# Redesigning a minibinder against a bacterial SCP2 domain

Methionine, with its flexible, nonpolar, sulfur-containing side chain, gave this binding site its character. Several lay on neighboring helices of the target, a bacterial SCP2 domain-containing protein.

Target sequence: MADTNTYFSTNLPQRFASDASFQSAVQNVYQFEIEGAGTWHIVPGEGVQEGAHSDPECVVSADKETFDAILDDSSLVMMKFMEGKIAASNMGLAMGLTNFLD

Starting minibinder, 91 residues: NNGKTLEEQIEEFYQQLLLLIDAQKTAIDKLRNGDDFTEEELRAMRKNIIKWYKEQKEFFEENEDDLDDDTIEAYEEDVEVFKELLEILDQ

Binder helix 1 lay against target Met78, Met79, Met82 and Met95, while helix 2 reached Phe81, Met82, Glu83 and Met91. Each step altered the best design so far, called the reference, and was compared with it. All structures and effects on binding came from computational prediction, not from laboratory measurement.

## Step 1: A23D

Binder Ala23, in helix 1, rested on target Met78. With aspartate there, the design ranked far lower and was dropped. Asp23 still met Met78, probably paying to shed water from its charge beside a nonpolar partner.

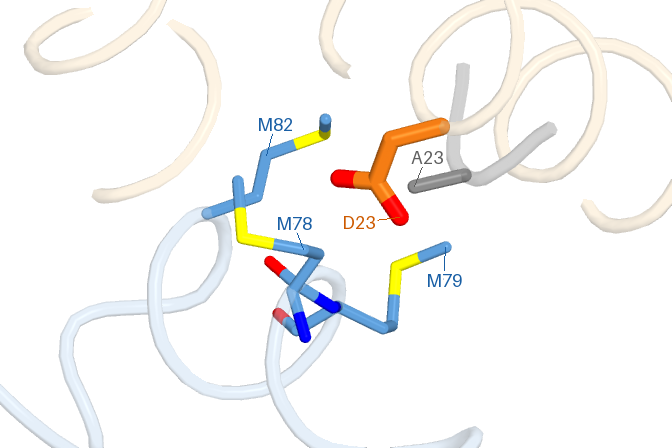
A23D beside target Met78, Met79 and Met82, with the old side chain gray, the new one orange and target residues blue. These views use one predicted model apiece and draw its polar contacts as dashes; the text counts only contacts that most of the models share.

## Step 2: N1S + E55F

Neither the binder's terminal Asn1 nor Glu55, in helix 2, touched the target consistently. The pair was predicted to boost binding and became the reference. Ser1 stayed free, while Phe55 settled against target Met91 and Gly92. Binder Leu19 also reached target Met78, and Lys51 reached Met91. The ring's cover of nonpolar surface was the likelier cause, although neither substitution was tested alone.

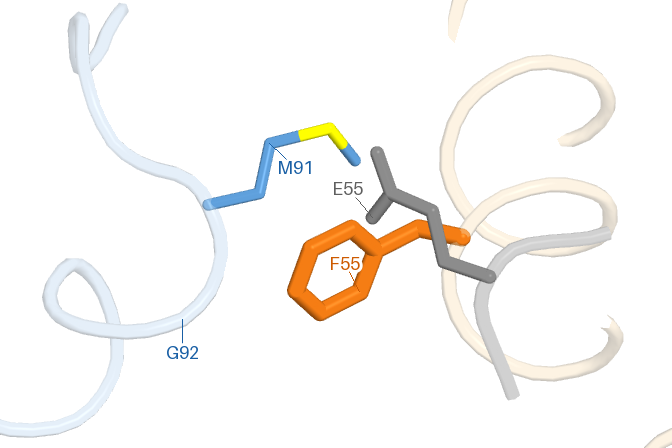
E55F beside target Met91 and Gly92.

## Step 3: G3K

Gly3, in the binder's N-terminal loop, had no regular partner. The lysine variant ranked lower and was set aside. Lys3 only grazed target Gln27, and the contacts did not explain the decline.

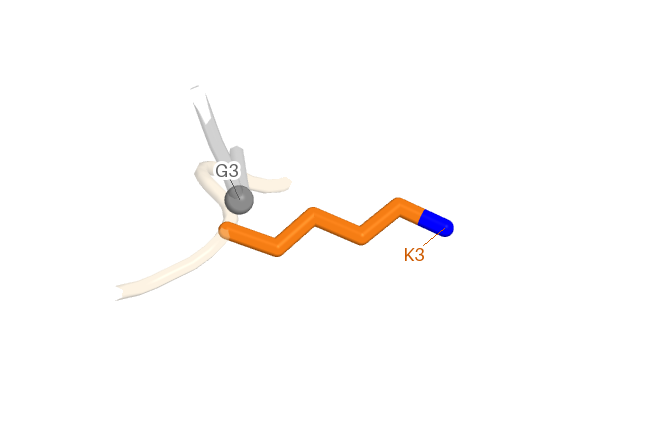
G3K, with no target residue near enough to draw.

## Step 4: A44M + N48M

In binder helix 2, Ala44 leaned on target Glu83, and Asn48 hydrogen-bonded to the backbone of target Phe81 and Met82. The double substitution ranked far lower and was rejected. No reliable bound arrangement emerged. Methionine could not reproduce the amide's hydrogen bonds, a plausible cause, though added bulk at position 44 may also have mattered.

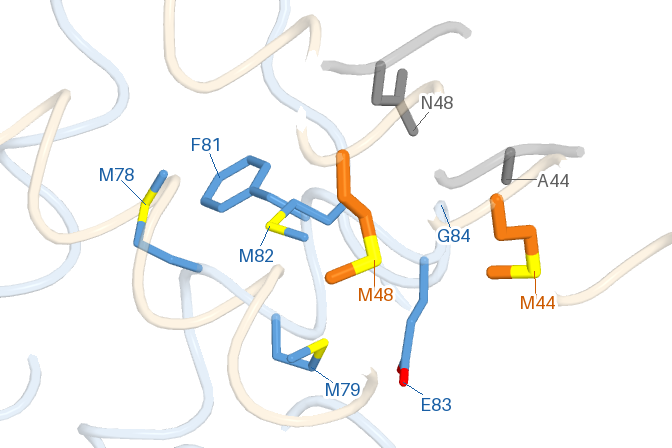
A44M + N48M laid onto the earlier pose, near target Phe81, Met82, Glu83 and Gly84.

## Step 5: N63H

Binder Asn63, in helix 2, made no lasting target contact. Histidine left predicted binding about the same, so the reference stood. His63 also lay clear of the target, presumably too distant to matter.

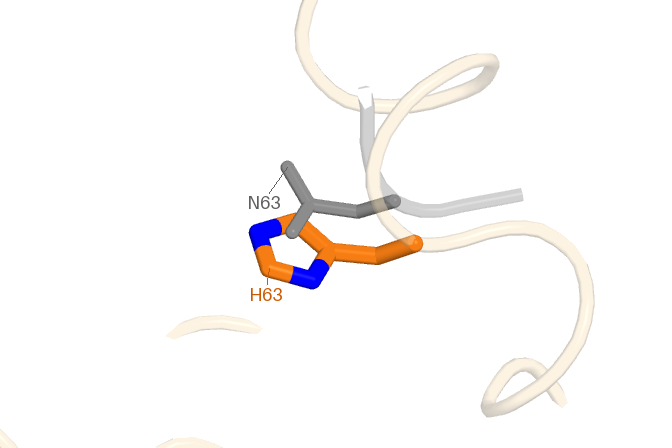
N63H, with no target residue near enough to draw.

## Step 6: N2S + Q15K

Binder Asn2 brushed target Glu57, while Gln15, in helix 1, had no stable partner. The ranking hardly moved, and neither substitution was kept. Ser2 skimmed target Asn28 and Lys15 remained free, apparently trading one marginal contact for another.

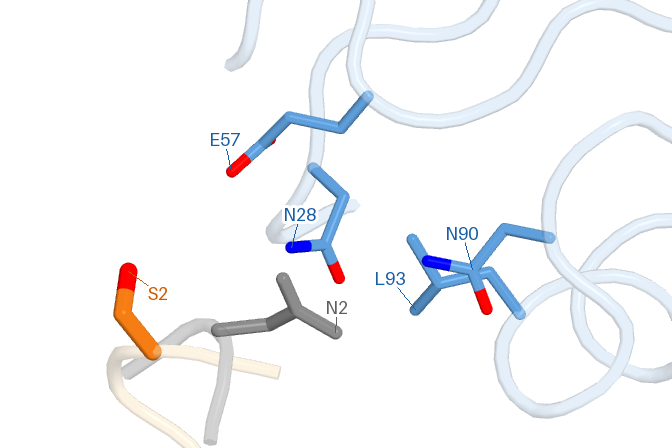
N2S near target Asn28, Glu57 and Leu93.

## Step 7: Q16V

Binder Gln16, in helix 1, lay against target Met95 and hydrogen-bonded to the backbone of Met91. With valine, the modelled interaction got stronger, and this design became the reference. Val16 gave up the hydrogen bond but touched both target Met78 and Met95. Binder Glu12 gained a hydrogen bond to target Asn99, and Ala23 reached target Met79 and Met82. A compact nonpolar side chain probably seated the helix better among the methionines.

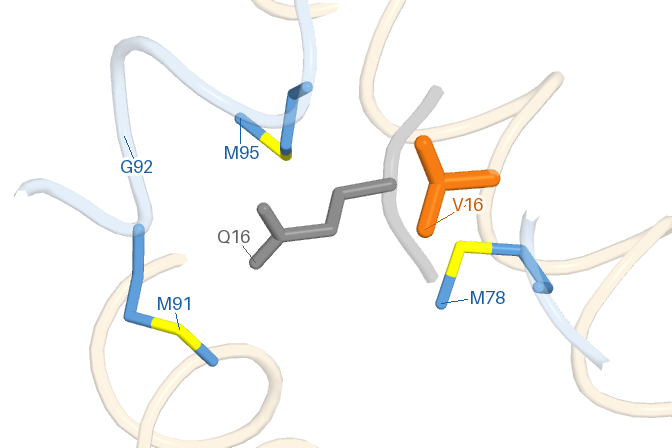
Q16V among target Met78, Met91, Gly92 and Met95.

## Step 8: K4L + L20M

Binder Lys4, in the loop, lightly touched target residues including Gln27 and Asn99, while Leu20, in helix 1, rested on target Met78. The variant ranked about level with the reference and was not adopted. Leu4 pressed against target Gln27, and Met20 spanned Met78, Phe81 and Met82. Binder Ala23 and Trp52 lost methionine contacts, however, so gains and losses may have cancelled.

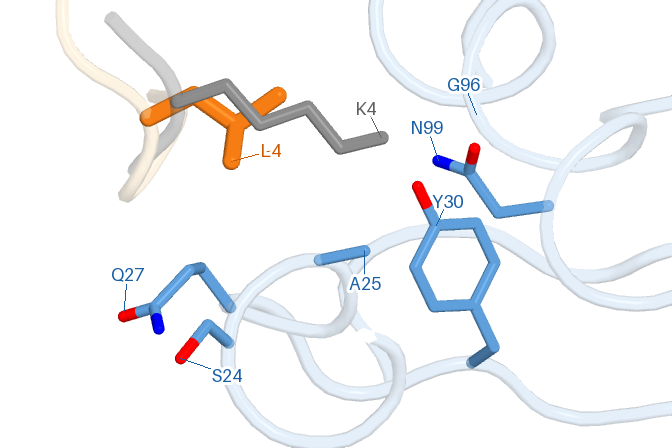
K4L near target Ala25, Gln27, Tyr30 and Asn99.

## Step 9: G3N + K51A

Binder Gly3 now formed a backbone hydrogen bond to target Asn28, and Lys51, in helix 2, lay on target Met91. These substitutions were predicted to diminish binding and were discarded. Asn3 merely brushed target Gln27, while Ala51 still met Met91. The binder shifted, gaining a salt bridge from its Lys30 to target Glu83 but losing the hydrogen bonds made by its Glu12 and Asn48. Those losses may explain the result, and either substitution could have caused them.

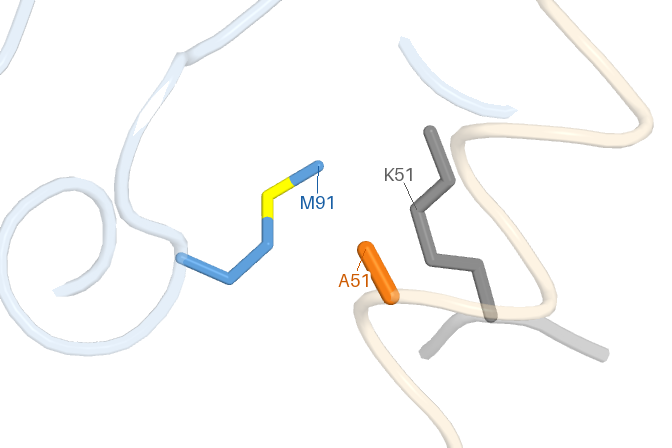
K51A beside target Met91.

## Step 10: N48L + F55Y

Binder Asn48 hydrogen-bonded to the backbone of target Met82, and Phe55 covered target Met91, Gly92 and Met95. The variant ranked far below the reference, which was retained. It could not be placed on the target with confidence. Leucine lacked the hydrogen-bonding amide, and tyrosine brought a hydroxyl to a nonpolar patch; either might have been responsible.

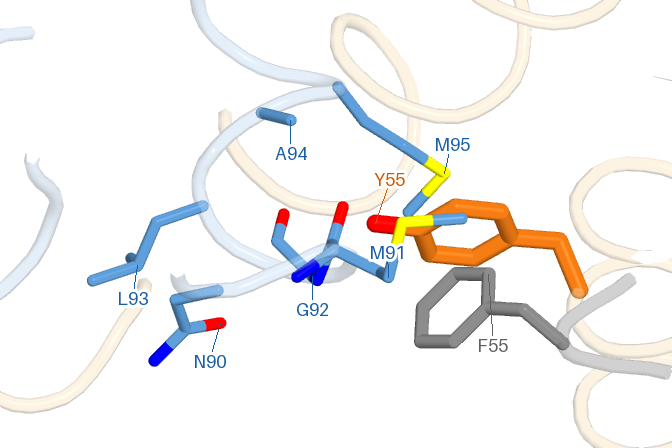
F55Y laid onto the earlier pose, near target Met91, Gly92 and Met95.

## Step 11: K4L

Binder Lys4, with its glancing contacts around target Gln27, was next replaced alone. Predicted binding was essentially unchanged, and lysine stayed. Leu4 only grazed target Ala25 and Gln27, suggesting a peripheral position. By comparison, L20M in step 8 also appeared roughly neutral.

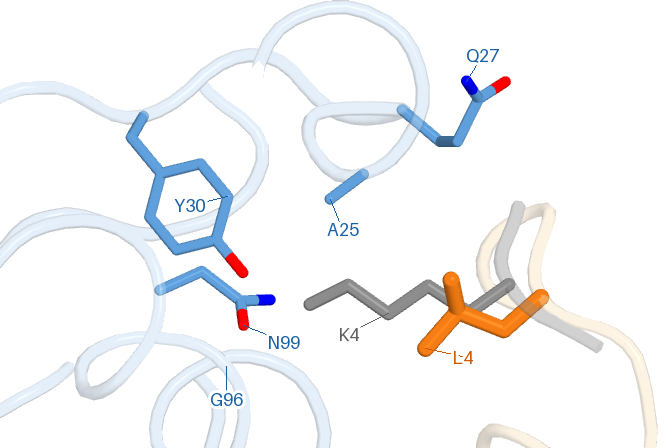
K4L near target Ala25, Gln27, Tyr30, Gly96 and Asn99.

## Step 12: A23L

Binder Ala23 now nestled among target Met78, Met79 and Met82. The leucine variant ranked far lower and was dropped. Its position on the target was uncertain. Since both a charged and a nonpolar replacement had fared badly, this space probably had little room beyond a methyl group.

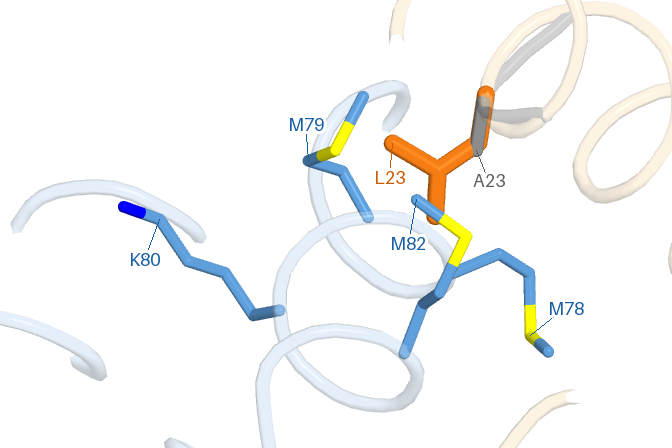
A23L laid onto the earlier pose, near target Met78, Met79 and Met82.

## Step 13: W52K

Binder Trp52, in helix 2, lay against target Met78, Phe81 and Met91. With lysine, the design was predicted to bind far more weakly and was rejected. Lys52 found no consistent partner, and the binder moved, separating its Met45 from target Met82 and its Phe55 from target Met95. A slender, charged chain apparently could not replace the broad indole ring.

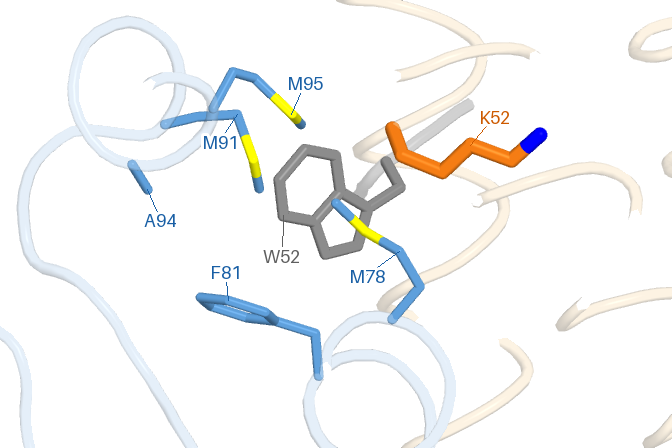
W52K near target Met78, Phe81 and Met91.

## Step 14: N2R + L19Y

Binder Asn2 now touched target Leu93, and Leu19, in helix 1, rested on target Ser75 and Met78. The modelled interaction got weaker, leaving the reference in place. Arg2 formed a salt bridge with target Glu57, and Tyr19 met Met78 and Thr98. However, binder Glu12 lost its hydrogen bond to target Asn99, and Ala23 parted from Met82. The larger ring may have nudged helix 1, though its effect was not isolated.

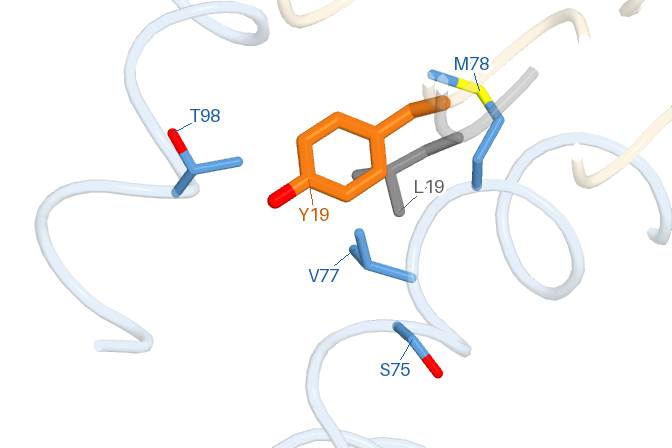
L19Y near target Ser75, Val77, Met78 and Thr98.

## Step 15: L20R + F55E

Binder Leu20 contacted target Met78, while Phe55 lay over target Met91, Gly92 and Met95. The pair was predicted to diminish binding greatly and was discarded. In a shifted complex, Arg20 only skimmed target Met78 and Met91, and Glu55 had no stable contact. Charged groups were probably poor partners for this nonpolar surface.

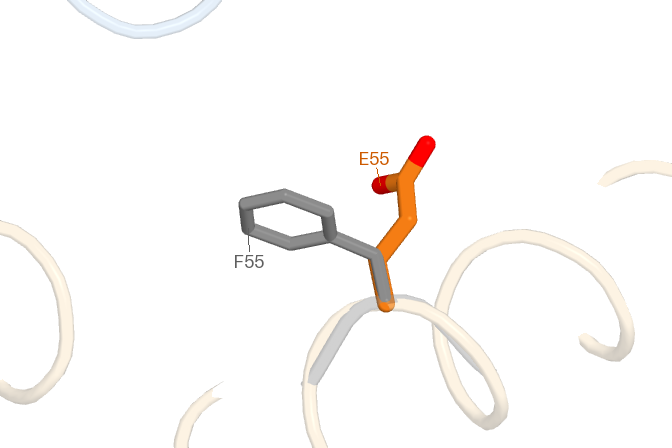
F55E, with the old binder laid onto the new pose and no target residue near enough to draw.

## Step 16: A23M + N48Y

Binder Ala23 sat among target Met78, Met79 and Met82, and Asn48 bonded to the backbone of that same Met82. This variant ranked far lower and was not kept. No dependable complex was obtained. Crowding at position 23 and loss of the amide at 48 were both plausible causes, consistent with earlier steps.

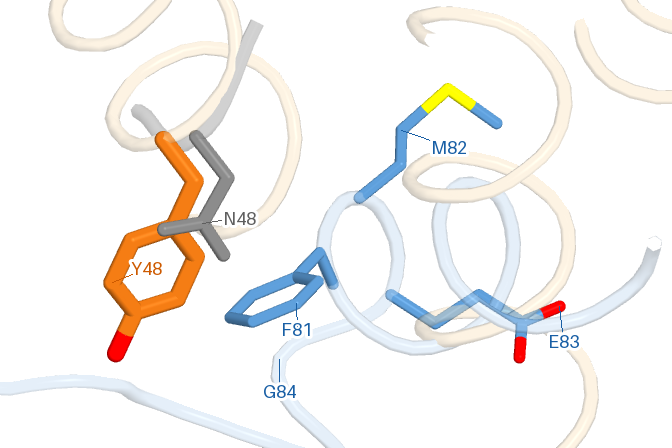
N48Y laid onto the earlier pose, near target Phe81, Met82, Glu83 and Gly84.

## Step 17: G3K

Binder Gly3, whose backbone hydrogen-bonded to target Asn28, was again changed to lysine. The design was predicted to bind more tightly and became the reference. Lys3 kept that bond, lay along target Gln27 and Asn28, and formed a salt bridge with Glu57. The same substitution had ranked lower in step 3, on a background differing only at position 16. Val16 may have seated the binder so that the loop could reach these polar partners.

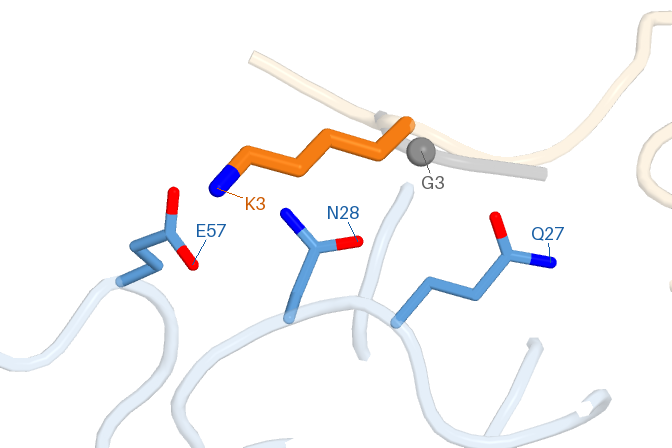
G3K beside target Gln27, Asn28 and Glu57.

## N1S + G3K + Q16V + E55F

The best design combined these substitutions and ranked far higher than the start, with a confidently predicted interface.

Final sequence: SNKKTLEEQIEEFYQVLLLLIDAQKTAIDKLRNGDDFTEEELRAMRKNIIKWYKFQKEFFEENEDDLDDDTIEAYEEDVEVFKELLEILDQ

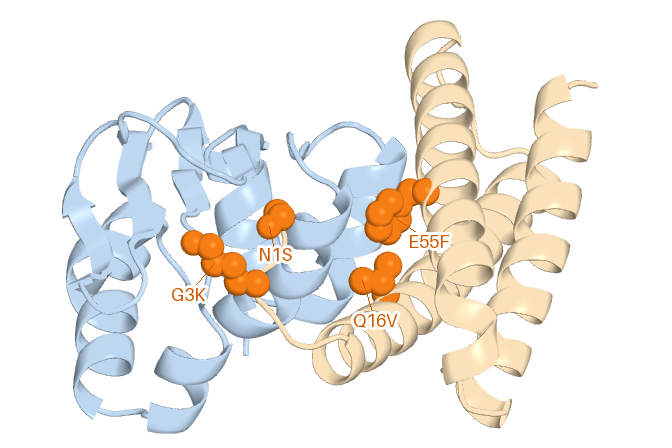
The final complex, with the target pale blue, the binder pale orange and side chains differing from the start as orange spheres.

The predictions favored nonpolar cover for the target's methionines: tryptophan at binder position 52, phenylalanine at 55 and compact valine at 16, supported by leucine at 19 and leucine or methionine at 20. Position 23 did best as a small alanine. Around this core, they favored polar groups with specific partners: binder Asn48 with the target's Met82 backbone, Glu12 with target Asn99 and, once Val16 was present, Lys3 with target Glu57.

They disfavored charge in the core, larger residues at position 23 and replacement of Asn48, although Asn48 was only ever changed alongside another residue. New salt bridges did not rescue variants that lost established contacts.